Designing a minibinder against a ferritin-like diiron protein

The starting design is a 78-residue, three-helix minibinder that lies against a mostly helical surface of its target, a ferritin-like diiron domain-containing protein.

Target sequence: MDVQRAITGLNQCLAIEYATMIQYLQNSFLIQGLEREYLAGLFRDRAKGEMGHAERLGDKIVALGGIPTIEPALIAQSLEVAEMLGQGLAAEREALKALTTLLSEVGDDVPLRVFVEQLCLDTQEHIESFEKLLAQKRLIIATKEVRLKQVA

Starting design: SSRRELARRALKAMRRLSRATRTQRFSLKQIDSLEHLALAAVQGAEESGDERVIEEVRRRAEGALARLAEQREEAEAA

Backbone model:
């Protein structure tokens, strides 16, 4: 394993985790109206999860003899829920790409590989959640409305 | 406990949305945001594993989303 390339890859992932932590927390502040109680909580819970990922990444970087970055990746902002969801999906996809690239750098270090794979699984779950929220699930409702009208 | 809280939040949000769609008119922009709320609450209820909450949240979401779709049609026709 090239330790310096692994540290660089871990720091790229950490920068993304800092960015998503801030982005989701900011989203939780900006949501208003009927959706605030639920959707603000969703984003706030996600921000807490990203903080947990950042803690684990930072500790691993130090254990390898590196210095954790203090520079977040790009932080997106919007006042619109649909845009917040799309920006979150894009950020999670960027995170998964960075984690996947990092897997190629860890070589035969089994504990480090398992660590990165666990982050990949968490990130994939976030991607699938955002995809479901953004998908035009109005098809389910439109299909139900058509079925109800046809039965009546 | 975390699953129980998820179920409680999803149910509370969906009950409020269901009432609001029966008593209020929303702009096209608000309708988009509230549709996302409904889908998120359904997802949260499903993740909770509480079958009674899942059933109620799905039923209320179906009704609320149908009412929002009708409001969208009315707003677009105007």
């Amino acid at each position: 394993m090239d330790v310096q390339r692994a540290i660089t890859g871990l720091n790229q992932c950490l920068a993304i985790e800092y960015a998503t932590m801030i982005q989701y927390l900011q989203n939780s502040f900006l949501i208003q109206g009927l959706e605030r109680e639920y959707l603000a909580g969703l984003f706030r819970d996600r921000a807490k999860g990203e903080m947990g990922h950042a803690e684990r990444l930072g500790d691993k970087i130090v254990a390898l003899g590196g210095i954790p970055t203090i520079e977040p990746a790009l932080i997106a902002q919007s006042l619109e829920v649909a845009e917040m969801l799309g920006q979150g999906l894009a950020a999670e996809r960027e995170a998964l790409k960075a984690l996947t690239t990092l897997l190629s750098e860890v070589g035969d270090d089994v504990p480090l590989r398992v660590f990165v794979e666990q982050l990949c699984l968490d990130t994939q779950e976030h991607i699938e959640s955002f995809e479901k929220l953004l998908a035009q699930k109005r098809l389910i409702i439109a299909t139900k409305e058509v079925r109800l009208k046809q039965v009546a | 406990s975390s699953r129980r809280e998820l179920a409680r939040r999803a149910l509370k949000a969906m009950r409020r949305l269901s009432r609001a769609t029966r008593t209020q008119r929303f702009s096209l922009k608000q309708i988009d945001s509230l549709e996302h709320l409904a889908l998120a609450a359904v997802q949260g209820a499903e993740e909770s594993g509480d079958e009674r909450v899942i059933e109620e949240v799905r039923r209320r979401a179906e009704g609320a989303l149908a009412r929002l779709a009708e409001q969208r049609e009315e707003a677009e026709a105007a």

From the binder's first helix, Arg9, Lys12 and Arg16 form salt bridges with acidic target residues. Binder Arg9, Ala13, Leu37 and Ala40 gather around target Tyr38. The second helix supplies most of the interface, while the third reaches target Lys144 through Glu62. All structures and binding effects here are computed predictions, not experimental measurements.

Each variant changes the running best binder, which at first is the starting design.

1. In the first helix, Arg9 forms a salt bridge with target Asp45, and both it and Ala13 rest against target Tyr38. Does lysine in place of Arg9, with tryptophan in place of Ala13, make the association less stable? Prediction: Yes, it becomes far less stable. No reliable bound arrangement emerges. Lysine keeps the charge, so crowding by tryptophan is a plausible cause, though neither change is tested alone.

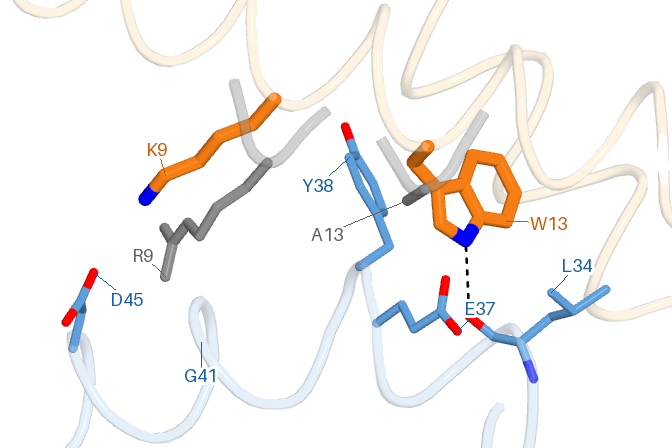
Lysine in place of Arg9 and tryptophan in place of Ala13, with old side chains gray, new ones orange, and target residues including Tyr38 and Asp45 blue. The close-ups each come from a single predicted structure, whose polar contacts are dashed; a bond that most other predictions lack is treated as absent in the text.

2. In the second helix, binder Glu35 has no lasting target contact, and Ala41 just grazes target Tyr38. Does glutamine in place of each leave binding intact? Prediction: No, it severely impairs binding. The binder cannot be placed with confidence. Glutamine may be too long or polar for position 41, or the lost negative charge may matter.

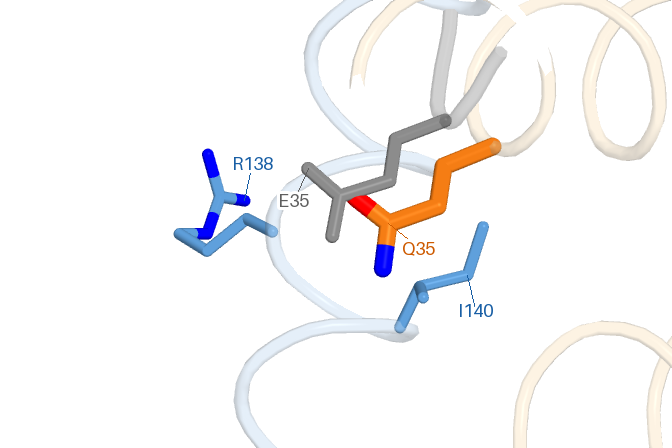
Glutamine in place of binder Glu35, with target Arg138 and Ile140.

3. Also in the second helix, Ser33 hydrogen-bonds to target Glu35, and binder Leu39 leans on target Lys137. Where does leucine in place of Ser33, with valine in place of Leu39, belong: stronger binder, weaker binder or no change? Prediction: A much weaker binder. Its position on the target becomes uncertain. Leucine lacks serine's hydroxyl and valine has a shorter reach than leucine, so either change could contribute.

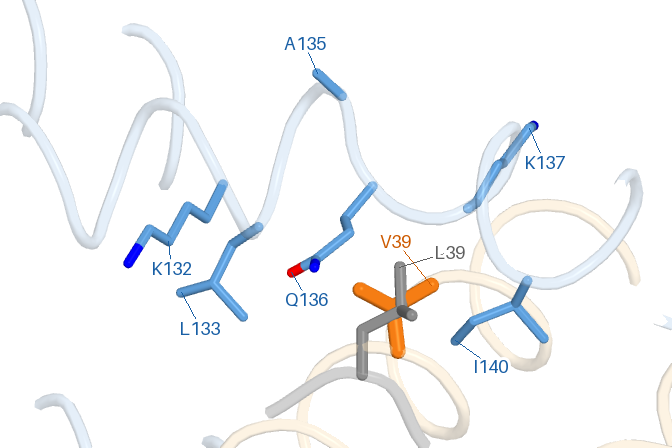
Valine in place of binder Leu39, near target Gln136, Lys137 and Ile140.

4. Gln43 in the second helix hydrogen-bonds to target Ser129 and touches target Leu133, while Leu65 in the third has no regular partner. With asparagine in place of Gln43 and isoleucine in place of Leu65, does the binder attach better? Prediction: No, about as before. The shorter Asn43 loses the hydrogen bonds, while Ile65 meets target Leu139, perhaps compensating. Neither change is kept.

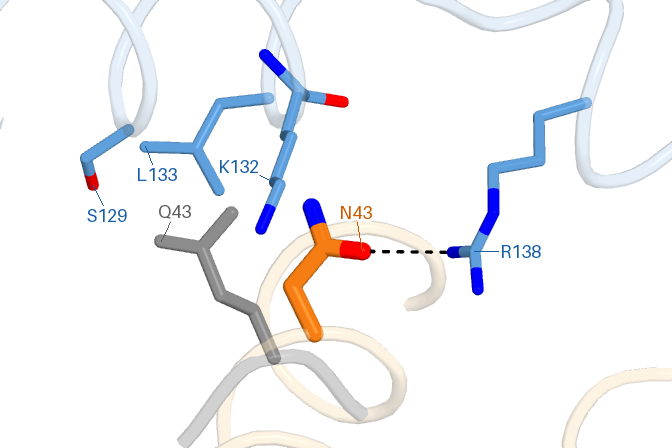
Asparagine in place of Gln43, near target Ser129, Lys132 and Leu133.

5. Binder Ala13 sits against target Tyr38, whereas Arg72 in the third helix makes no consistent contact. Should glutamate in place of Ala13, with lysine in place of Arg72, boost binding? Prediction: No, expect a steep decline. There is no trustworthy model of the complex. A larger, negative side chain beside target Tyr38 and Glu37 seems the likelier cause, as it could bring both crowding and repulsion.

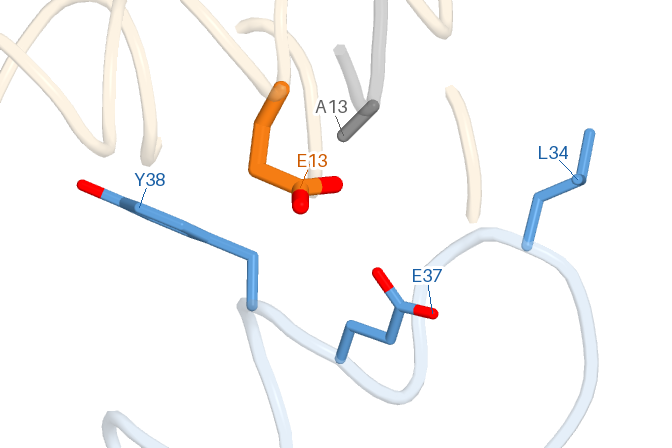
Glutamate in place of Ala13, near target Leu34, Glu37 and Tyr38.

6. The binder's Leu34, in the second helix, lies against the target's Leu34 and Glu35. Does valine in place of Leu34 make the association less stable? Prediction: No, stability is about the same. Valine only brushes those residues, but binder Leu17 now meets target Leu34 and may make up the difference. The change is set aside.

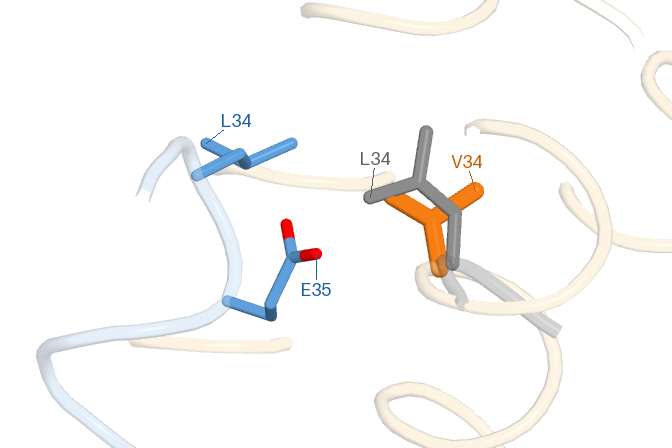
Valine in place of binder Leu34, with target Leu34 and Glu35.

7. Binder Arg9 engages target Tyr38 and Asp45, and binder Ser33 hydrogen-bonds to target Glu35. Does proline in place of Arg9, with glutamate in place of Ser33, leave binding intact? Prediction: No, binding is badly impaired. No dependable placement is found. Proline removes the positive charge and may distort the helix, while the new glutamate could repel target Glu35.

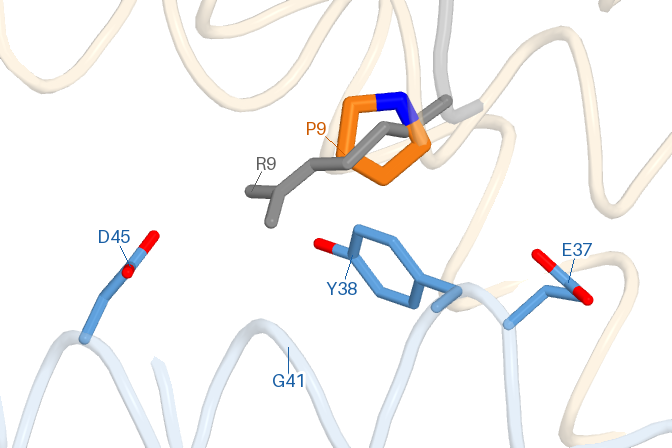
Proline in place of Arg9, near target Tyr38 and Asp45.

8. Binder Arg72 has no settled partner on the target. Which bin fits leucine in place of Arg72: stronger binder, weaker binder or no change? Prediction: No appreciable change. Binder Ala69 gains a contact with target Lys144, but leucine itself finds no partner, which probably explains the indifference. The starting design remains the running best.

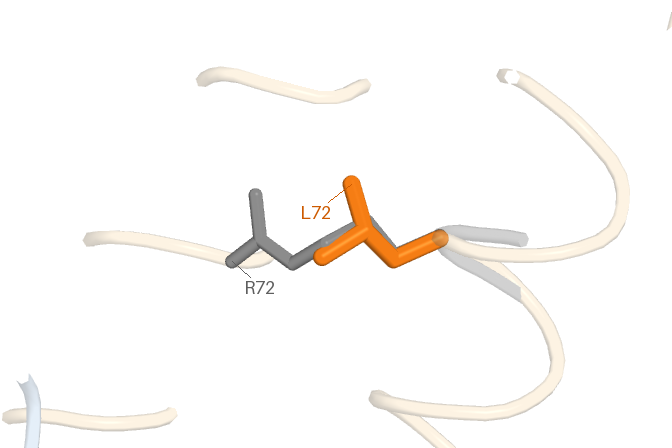
Leucine in place of Arg72, with the old binder overlaid on the new pose and no target residue near enough to draw.

9. In the second helix, His36 rests on target Val81, Ala82, Leu85 and Leu134 and hydrogen-bonds to the backbone of target Leu133. With tryptophan in place of His36, does the binder attach better? Prediction: Yes, far better. Trp36 gives up the hydrogen bond but covers the same residues, plus target Leu133 and Lys137. Nearby, binder Asp32 and Ala41 gain contacts while Leu37 and Ala40 lose some. This largely nonpolar patch probably prefers a more hydrophobic partner than histidine. The variant becomes the running best.

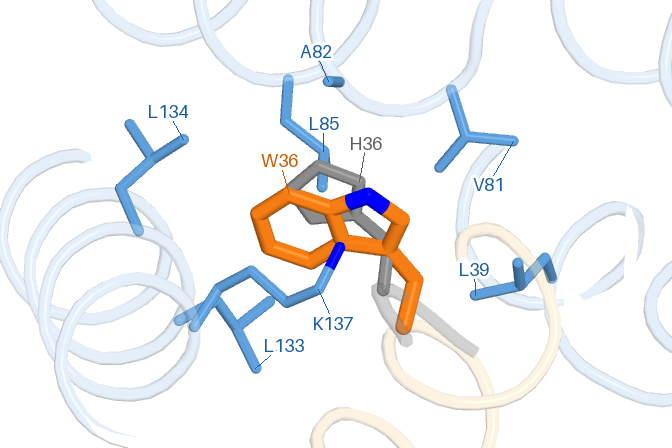
Tryptophan in place of His36, among target Val81, Ala82, Leu85, Leu133, Leu134 and Lys137.

10. Ala10 in the first helix skims target Tyr38, and binder Ala41 now rests against it. Should serine in place of Ala10, with valine in place of Ala41, boost binding? Prediction: Yes, a boost is likely. Ser10 hydrogen-bonds to the tyrosine and Val41 packs against it, although binder Ala40 loses touch with it. A small hydroxyl and a modest nonpolar branch plausibly suit tyrosine's mixed character, but their contributions cannot be separated. Both are carried forward.

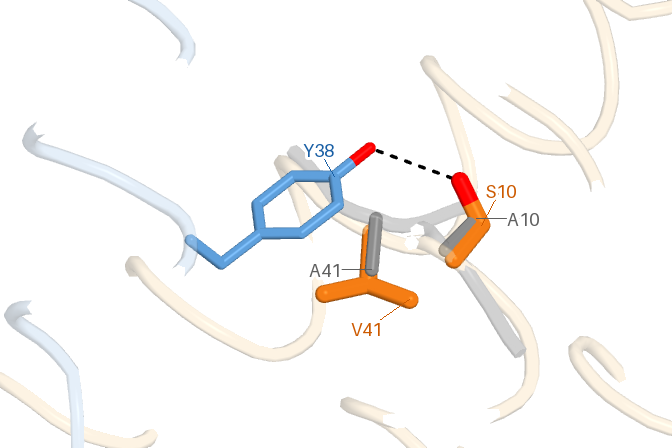
Valine in place of Ala41 and serine in place of Ala10, with target Tyr38.

11. In the running best, Leu65 touches target Ile140, and Arg72 lies against the similarly charged target Lys144. Does glutamate in place of Leu65, with isoleucine in place of Arg72, make the association less stable? Prediction: No, stability is about the same. Glu65 loses the contact, Ile72 stays against target Lys144, and binder Glu76 reaches target Leu148. Relief of charge repulsion may balance the lost packing. Neither change is kept.

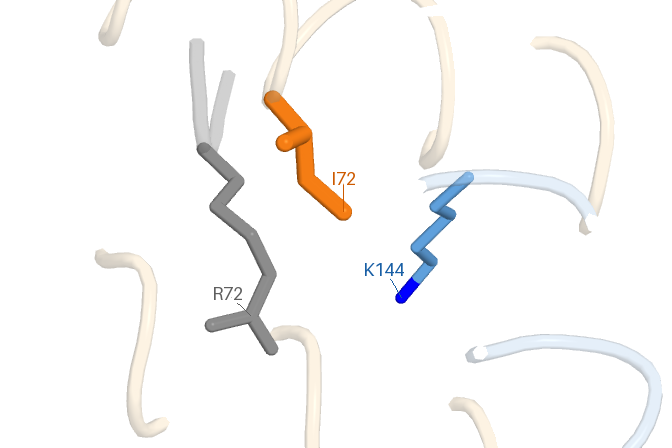
Isoleucine in place of Arg72, with target Lys144.

12. Ala61 in the third helix has no persistent target contact. Does glycine in place of Ala61 leave binding intact? Prediction: Yes, essentially untouched. Glycine also stays clear of the target, and any added flexibility appears tolerable here. The running best keeps alanine.

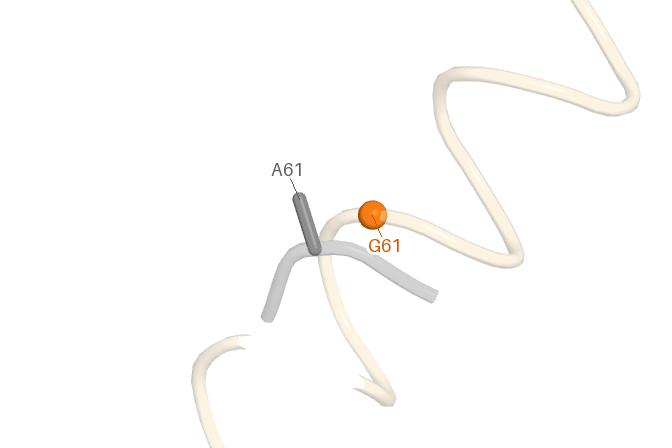
Glycine in place of Ala61, with no target residue close enough to show.

13. Binder Arg9 pairs with target Asp45 and touches target Tyr38. Binder Glu35 now forms salt bridges with target Lys137 and Lys144 and contacts target Ile140. Does methionine in place of Arg9, with tyrosine in place of Glu35, give a stronger binder, a weaker binder or no change? Prediction: A much weaker binder. Met9 rests on target Tyr38 and Tyr35 on target Lys137, but the salt bridges at both positions vanish. Packing alone apparently cannot replace them, though which loss matters more is unresolved.

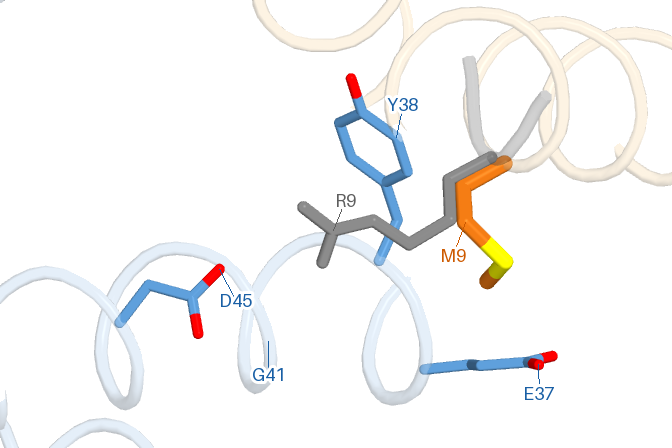
Methionine in place of Arg9, near target Tyr38 and Asp45.

14. Ala66 in the third helix makes no sustained contact with the target. With serine in place of Ala66, does the binder attach better? Prediction: No, about as before. The added hydroxyl finds no target partner, so it probably has little to offer. The running best stands.

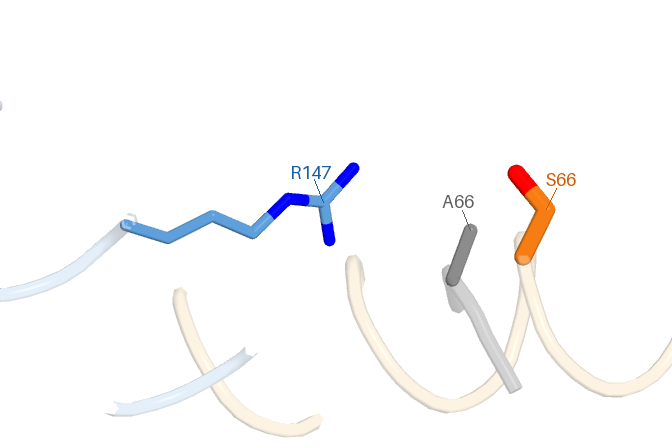
Serine in place of Ala66, with target Arg147.

15. Binder Arg9 and Lys12 form salt bridges with target Asp45 and Glu37, respectively. Should histidine in place of each boost binding? Prediction: No, expect a decline. His9 touches target Tyr38 and Gly41, and His12 hydrogen-bonds to target Glu37. The binder shifts, gaining some contacts but losing its Ser10 hydrogen bond and the salt bridges of its Lys29 and Asp32. Histidine, shorter and mostly neutral, probably anchors this acidic stretch less well.

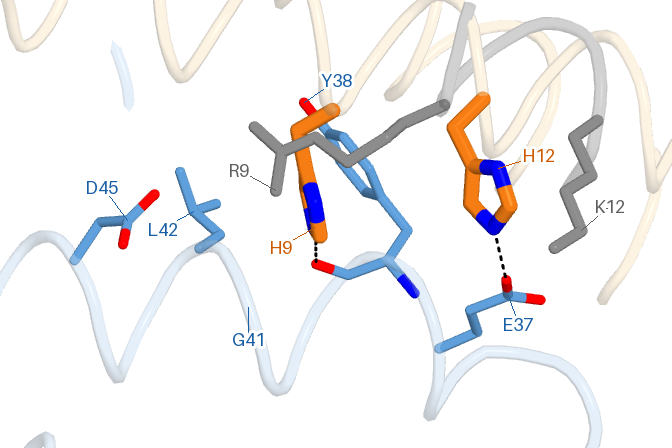
Histidine in place of both Arg9 and Lys12, near target Glu37, Tyr38, Gly41 and Asp45.

16. Binder Trp36 covers the nonpolar patch around target Leu85, and Arg72 still lies against target Lys144. Does isoleucine in place of Trp36, with serine in place of Arg72, make the association less stable? Prediction: No, it becomes more stable. Ile36 retains target Val81, Ala82, Leu85 and Lys137 but gives up Leu133 and Leu134. Ser72 touches target Lys144, and binder Ser10 loses its hydrogen bond. The contacts alone do not explain the gain, which might reflect a better hydrophobic fit, less charge repulsion, or both. Both changes are kept.

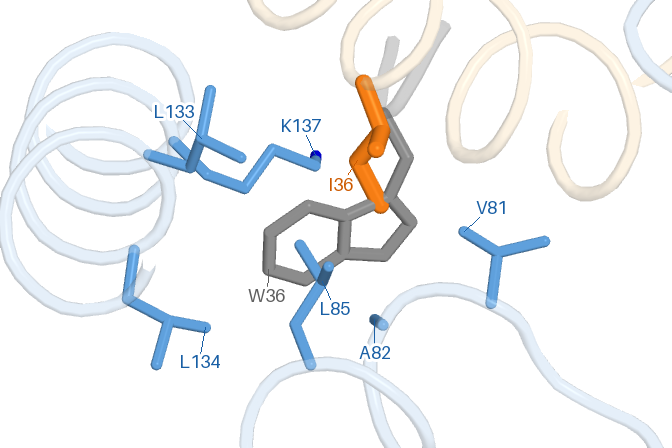
Isoleucine in place of Trp36, near target Val81, Ala82, Leu85 and Lys137.

Variant 16 is the best overall, carrying Ser10, Ile36, Val41 and Ser72. Its interface is confidently modelled, and it is predicted to bind far better than the starting design.

Final design: SSRRELARRSLKAMRRLSRATRTQRFSLKQIDSLEILALAVVQGAEESGDERVIEEVRRRAEGALARLAEQSEEAEAA

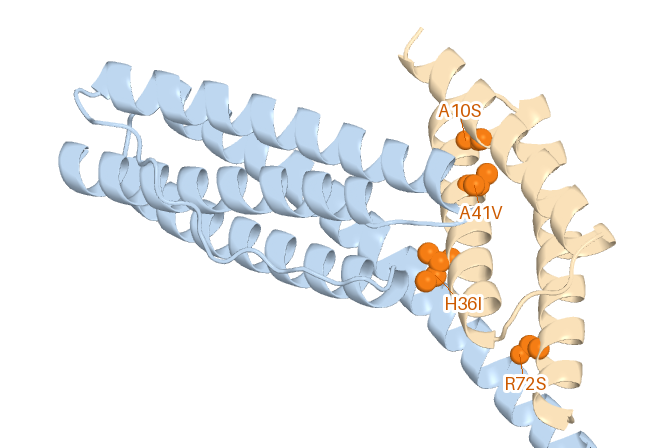
The whole final complex, with the target pale blue, the binder pale orange, and side chains that differ from the start as orange spheres.

The predictions favor a hydrophobic side chain at binder position 36, facing target Val81, Ala82 and Leu85. Tryptophan there gives the only gain traceable to a single change, yet isoleucine also serves, so great bulk seems unnecessary. Around target Tyr38, they favor keeping Leu37 alongside compact side chains: alanine at 13, and serine at 10 together with valine at 41.

They also favor complementary charges around this core, with binder Arg9 and Lys12 facing target Asp45 and Glu37, and binder Glu35 facing target Lys137 and Lys144. Binder Ser33 offers a hydroxyl to target Glu35, and binder Leu39 packs against target Lys137. The third helix appears more tolerant of change.

The predictions disfavor removing those charges, placing large or acidic residues at 13 or 33, or putting glutamine at 41, although each of these cautions rests on changes made in pairs.